User: My target is a bacterial AMIN domain-containing protein, and my design is a 64-residue minibinder.

Target: MMARFLGAALLCTLTLTGAQSAVAQSMEDEVKDMSWIGFQQFKEVSRVLVRTTEPVKYKVDTSKPNLVTLILENVNVPLKNNTRQLDTRFFDSPVRYIQPKVIEGPSPSVRIDIYLRRQVPFKEVQNDNVLSLDFQRQ

Starting binder: QPLEFFVFNTPPPEGLGDEEPFLFYFEDDDDDEPYQAYVRLKKGASEEDLELAKKIIEKAKKLR

Where does the binder sit?

Model: Its first strand pairs with the target strand running from Ser35 to Gln41. Its loops reach the target's short helix around Asn81, and its own helix meets the target loop carrying Phe90. All structures and binding outcomes here are computed predictions, not experimental measurements.

User: What does the first trial, E33K with I56V, do?

Model: Binder Glu33 hydrogen-bonds through its backbone to target Arg84, and Ile56 rests on target Phe90. The pair performs on a par with the start in silico. Lys33 finds no lasting partner, while Val56 touches target Phe90 and Phe91, so the effects may be small or cancel. The start remains the template, meaning the best design so far.

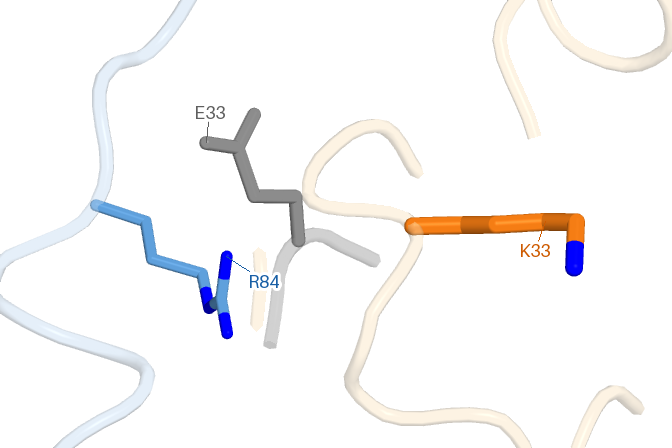
E33K near target Arg84, with the old side chain gray, the new one orange and target residues blue. Here and below, any dashes link polar atoms that lie close in one sampled model; the text follows the consensus of the predictions, so the two can differ.

User: And E33D alone?

Model: This shortens the same glutamate beside target Arg84. The predicted result is about level, and the template stays. Asp33 forms a salt bridge with that arginine, perhaps an even trade for the backbone bond.

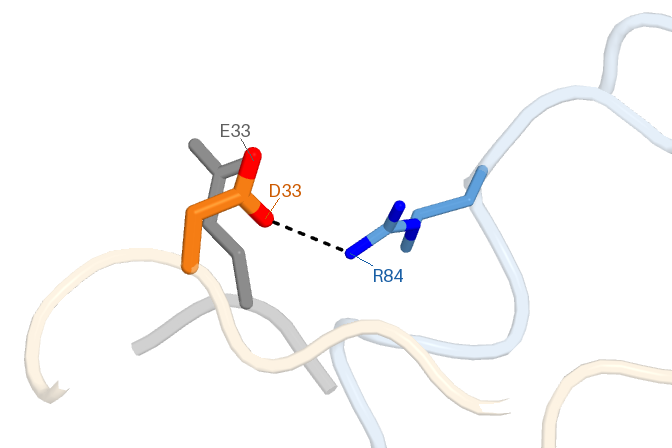
E33D beside target Arg84, with the old binder laid onto the new pose.

User: What about F5A with D32K?

Model: Binder Phe5 pairs backbones with target Gln41 and touches target Phe91; Asp32 forms a salt bridge with target Lys80. The variant matches the template in silico and is not kept. Ala5 retains both contacts, while Lys32 has no stable one, suggesting the bridge is dispensable in this design.

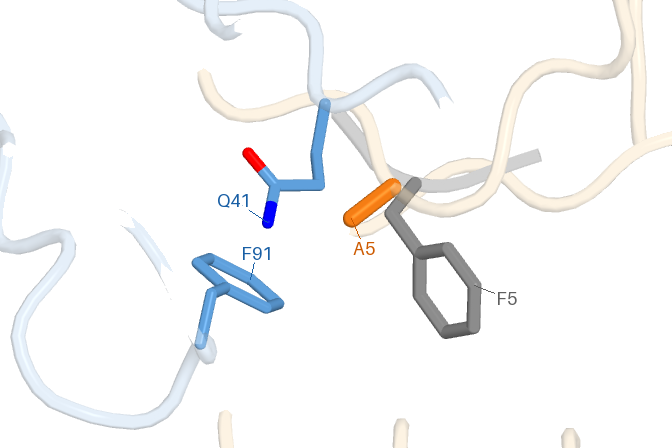
F5A with target Gln41 and Phe91.

User: How does E33M fare?

Model: It removes the charge where the binder's backbone bonds to target Arg84. Little changes in silico, so the template stands. Met33 makes no persistent contact, and the position seems to contribute little at this stage.

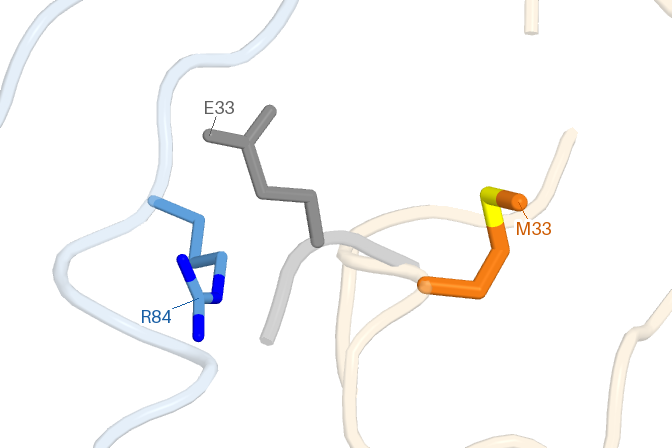
E33M near target Arg84.

User: What happens with L3P and T10N?

Model: Binder Leu3 has no regular partner. Thr10 hydrogen-bonds to target Trp36 and Asn82 and also lies against Leu79 and Asn81. This pair outperforms the template in silico and replaces it. Pro3 meets target Gln40 and Phe42, and Asn10 keeps both hydrogen bonds. Elsewhere, binder Glu33 trades target Arg84 for Leu79, Lys55 reaches target Phe90, and Lys59 forms a salt bridge with target Asp87. Proline may steady the strand's entrance, but either swap could be responsible.

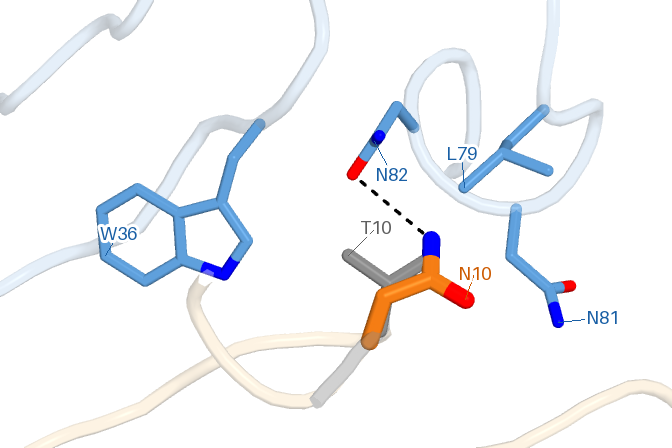
T10N among target Trp36, Leu79, Asn81 and Asn82.

User: On that template, what about E33W with K59E?

Model: Binder Glu33 now hydrogen-bonds to the backbone of target Lys80 and Asn81, and Lys59 pairs with target Asp87. The variant underperforms badly in silico and cannot be placed reliably. Tryptophan may not fit the glutamate's polar niche, and Glu59 may repel Asp87.

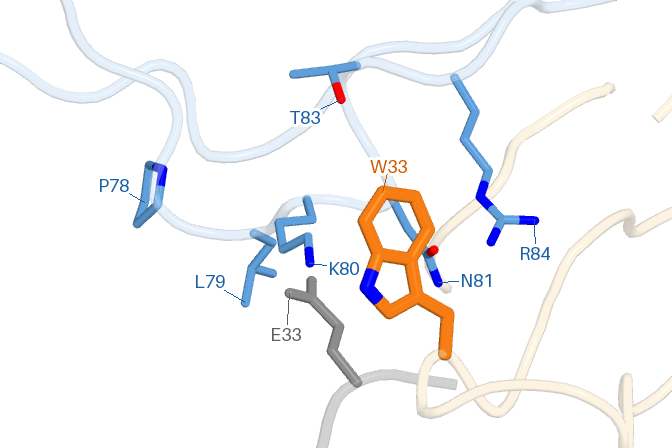
E33W with target Pro78, Leu79, Lys80, Asn81, Thr83 and Arg84.

User: And P3A with E4G?

Model: Binder Pro3 lies against target Gln40 and Phe42; Glu4 pairs backbones with target Gln41 and forms a salt bridge with target Arg137. In silico, the pair underperforms by a wide margin, leaving the pose uncertain. Both swaps add flexibility, which could fray the strand, and glycine also removes the charge.

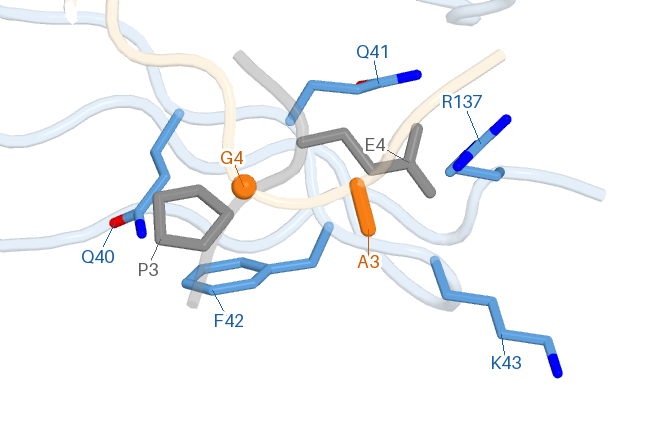
E4G and P3A with target Gln40, Gln41, Phe42, Lys43 and Arg137.

User: What do F6I and L52M do?

Model: Binder Phe6 touches target Trp36, Phe39 and Gln40, while Leu52 sits on target Phe90 and Phe91. Together the swaps greatly outperform the template in silico, and both carry forward. Ile6 touches only Gln40, Met52 keeps both rings, and binder Phe5 gains target Phe39. Isoleucine's preference for strands or methionine's flexibility may help; this trial cannot separate them.

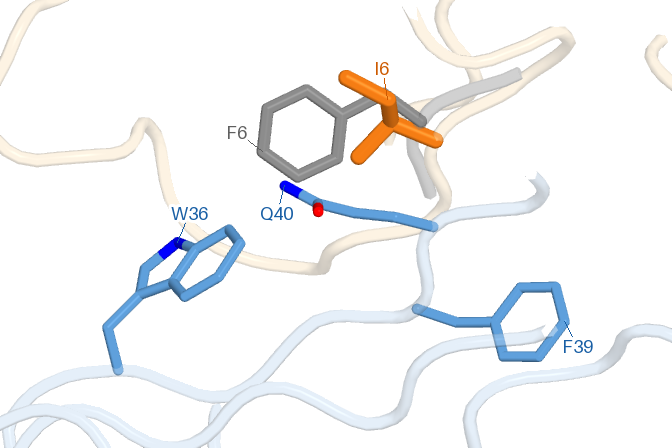
F6I with target Trp36, Phe39 and Gln40.

User: What about F5I next door?

Model: Binder Phe5 contacts target Phe39, Gln41 and Phe91. The swap underperforms in silico. Ile5 preserves the backbone pairing but loses Phe39, so the ring's longer reach probably helps in this template, although alanine is tolerated in the earlier pair.

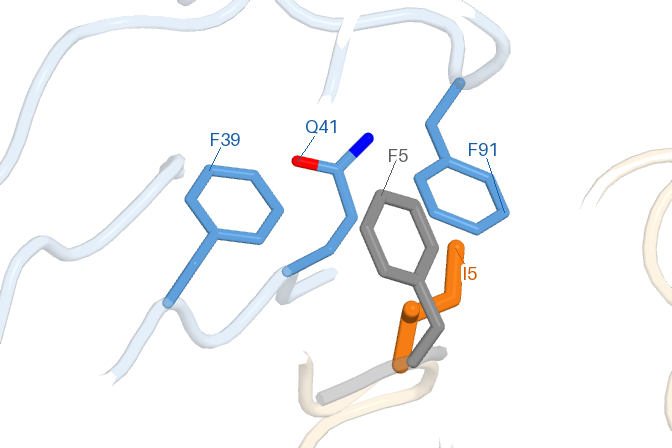
F5I with target Phe39, Gln41 and Phe91.

User: And P13N with K55E?

Model: Binder Pro13 leans on target Arg51, and Lys55 on target Phe90. This variant heavily underperforms in silico, with no dependable pose. Losing proline may loosen the loop, or the new acid may be unwelcome near the target loop holding Asp87.

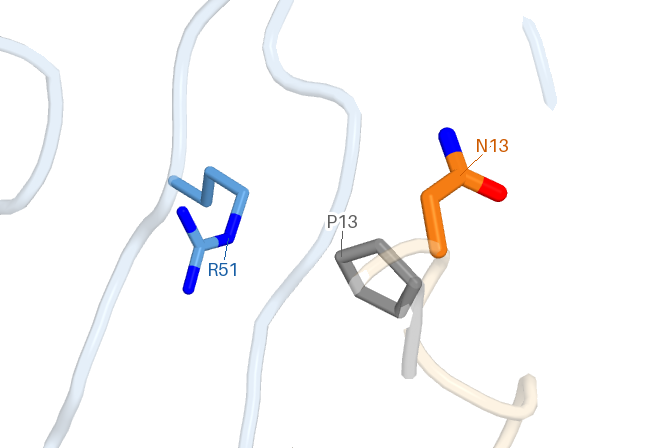
P13N beside target Arg51.

User: How about N10D with K59E?

Model: Binder Asn10 hydrogen-bonds to target Trp36, Asn81 and Asn82; Lys59 engages target Gln85 and Asp87. The pair underperforms severely in silico. Asp10 keeps only its backbone bond to Trp36, Glu59 puts a negative charge beside Asp87, and binder Glu14 loses its salt bridge to target Arg51. Lost bonds and repulsion may both contribute.

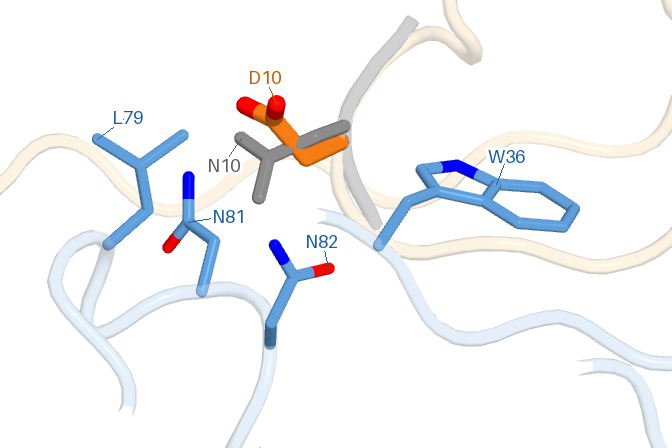
N10D among target Trp36, Leu79, Asn81 and Asn82.

User: What does Q36R do?

Model: Binder Gln36, on the third strand, hydrogen-bonds through its backbone to target Arg84. Arginine underperforms by a large margin in silico. It only grazes target Asn81, while binder Asn10 loses its bond to that residue and Asp32 loses target Lys80. The long, positive side chain may disturb this already positive patch.

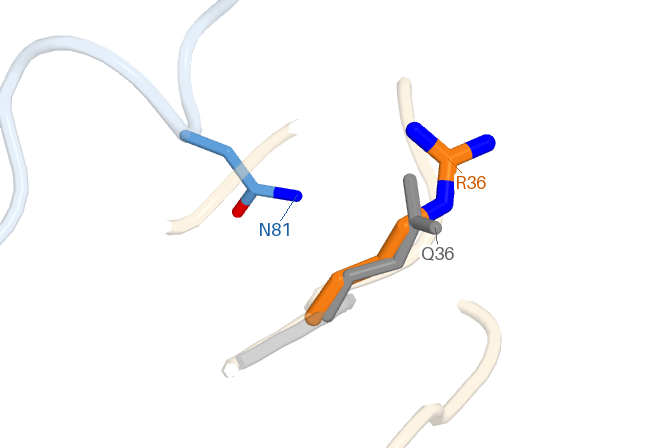
Q36R near target Asn81.

User: And E4N with K55E?

Model: Binder Glu4 engages target Gln41 and Arg137, and Lys55 lies on target Phe90. In silico, the variant greatly underperforms, and its placement is unclear. Losing the salt bridge to Arg137 is a plausible cause, but so is reversing the charge at binder position 55.

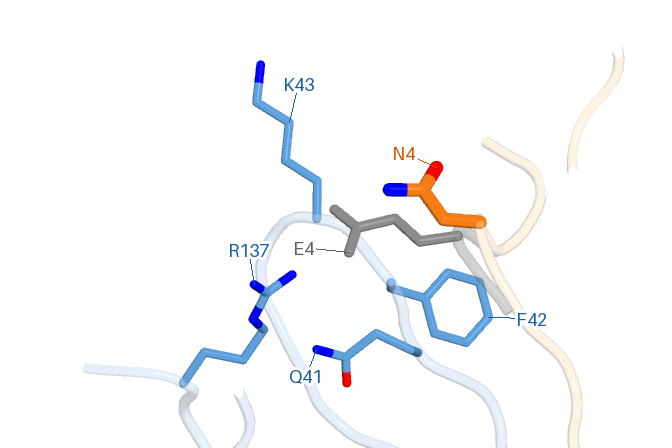
E4N with target Gln41, Phe42, Lys43 and Arg137.

User: What does E33D do on the current template?

Model: Binder Glu33 rests against target Leu79 and Lys80 and hydrogen-bonds to Lys80 and Asn81. This time the swap underperforms sharply in silico, giving no trustworthy pose. Aspartate may be too short for these bonds. The starting design lacks them, which could explain why the same swap is neutral there.

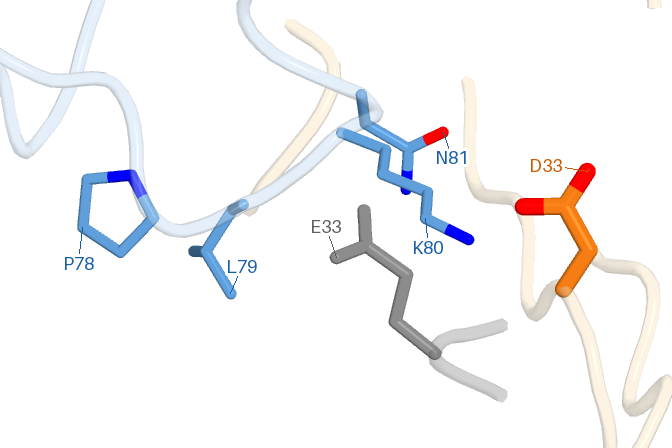
E33D with target Pro78, Leu79, Lys80 and Asn81, the variant laid onto the earlier design's pose.

User: What about N9Q with I56M?

Model: Binder Asn9 touches target Asn81 and Arg84 and bonds to the backbone of target Gln85; Ile56 meets target Phe90 and Phe91. The pair strongly underperforms in silico, and its contacts cannot be read with confidence. Both swaps conserve chemistry but add length, so fit may be the problem.

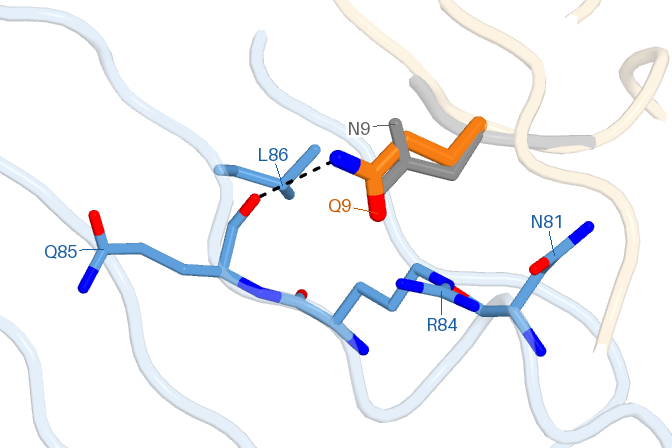
N9Q with target Asn81, Arg84, Gln85 and Leu86.

User: And Q36V with I56R?

Model: Binder Gln36 bonds to target Arg84, and Ile56 covers target Phe90 and Phe91. With these swaps the design underperforms badly in silico and has no settled pose. Arginine may put a charge into a greasy contact, though valine could also contribute.

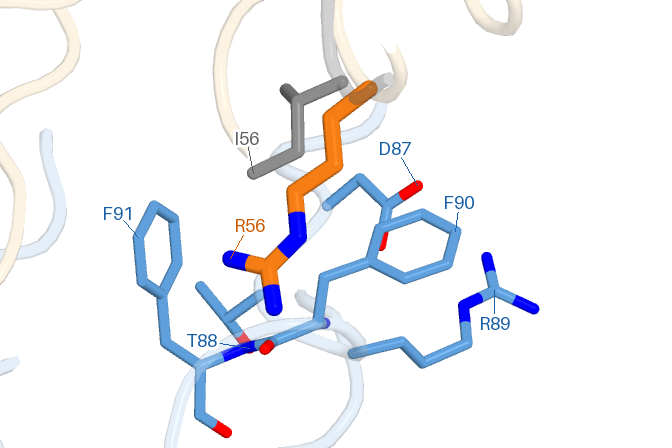
I56R with target Asp87 through Phe91, the variant laid onto the earlier design's pose.

User: How does P2M fare?

Model: Binder Pro2 just brushes target Phe42. Methionine underperforms by a wide margin in silico. It touches Phe42 just as lightly, so local contacts don't explain the result. More distant links vanish, including binder Asn10 to target Asn81 and Glu14 to target Arg51, possibly reflecting a shifted pose.

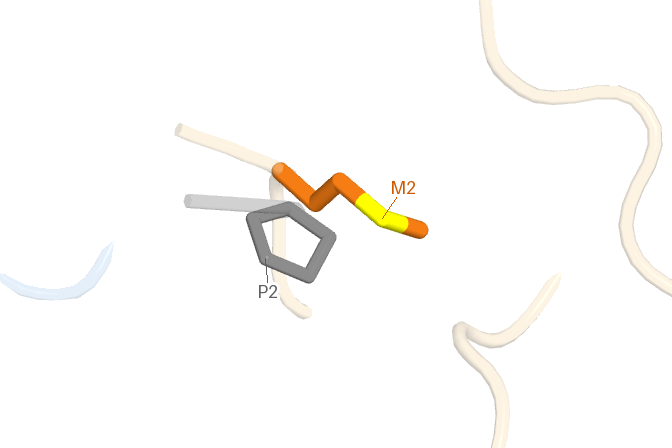
P2M, with no target residue close enough to be drawn.

User: What about V7I?

Model: Binder Val7 pairs backbones with target Phe39 and nestles against Phe39 and Leu86. The variant outperforms the template in silico and takes its place. Ile7 keeps those contacts and reaches target Phe91. Its extra methyl group probably fills hydrophobic space, even though binder Glu4 and Phe5 give up some packing.

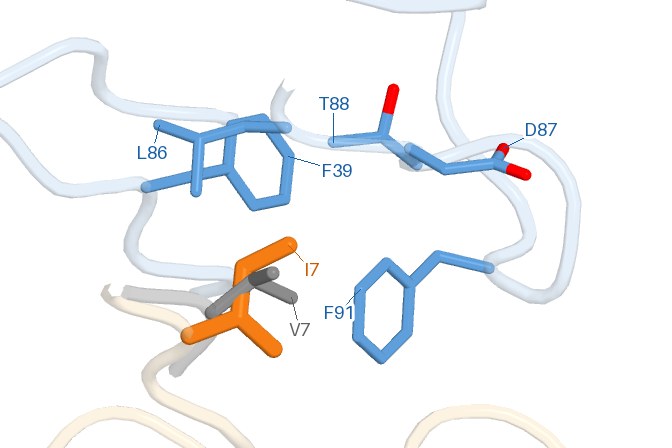
V7I with target Phe39, Leu86, Asp87, Thr88 and Phe91.

User: And E14L with M52F?

Model: Binder Glu14 forms a salt bridge with target Arg51, and Met52 lies on target Phe90 and Phe91. The pair underperforms heavily in silico. Phe52 still meets both rings, but Leu14 has no lasting contact, and binder Asp32 loses target Lys80. The missing bridges or the bulkier ring could be responsible.

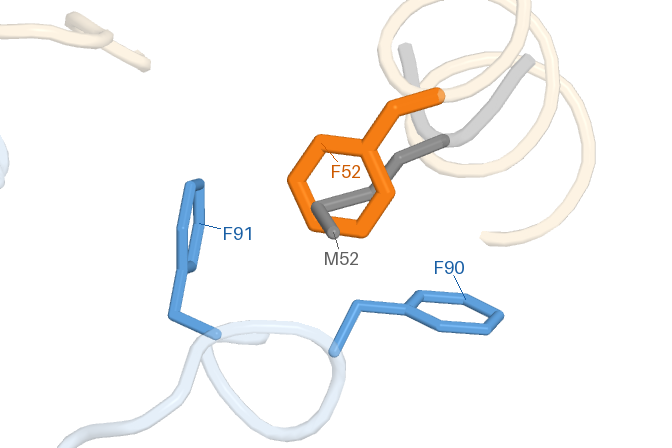
M52F against target Phe90 and Phe91.

User: Which design is best overall?

Model: The one carrying L3P, F6I, V7I, T10N and L52M. It far outperforms the start in silico, and its interface is predicted with confidence.

Final binder: QPPEFIIFNNPPPEGLGDEEPFLFYFEDDDDDEPYQAYVRLKKGASEEDLEMAKKIIEKAKKLR

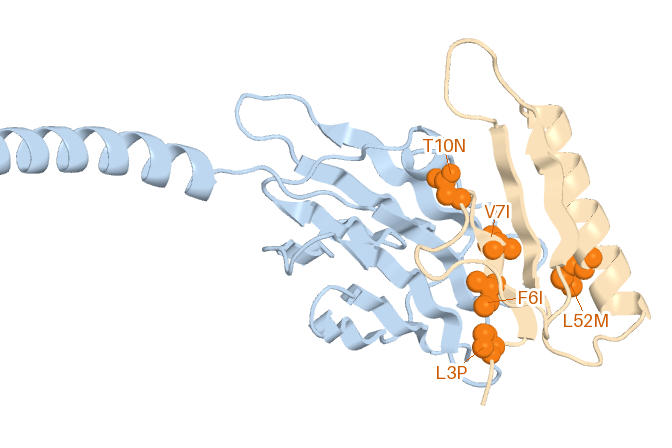
The final complex, with the target pale blue, the binder pale orange and side chains that differ from the start as orange spheres.

User: What does this target want from a binder?

Model: The predictions favor a binder strand paired with target Phe39 and Gln41, with phenylalanine at position 5 and isoleucine at 7 facing the target's hydrophobic patch around Phe91. Single swaps support both choices. Binder Pro3 with Asn10, and Ile6 with Met52, are supported only as pairs. On the binder's helix, Met52, Ile56 and Lys55 cover target Phe90.

Around that core, the predictions favor closely fitted polar side chains: binder Asn9, Asn10 and Glu33 near target Asn81, acids at 4 and 14 for target Arg137 and Arg51, and lysine at 59 for target Asp87. Much of that evidence comes from paired swaps.

They disfavor shortening binder Glu33 once it bonds to the target helix, arginine at 36 and methionine in place of Pro2. Less certainly, they argue against acids at binder positions 55 and 59, a charge at 56, and removing the prolines at 3 and 13.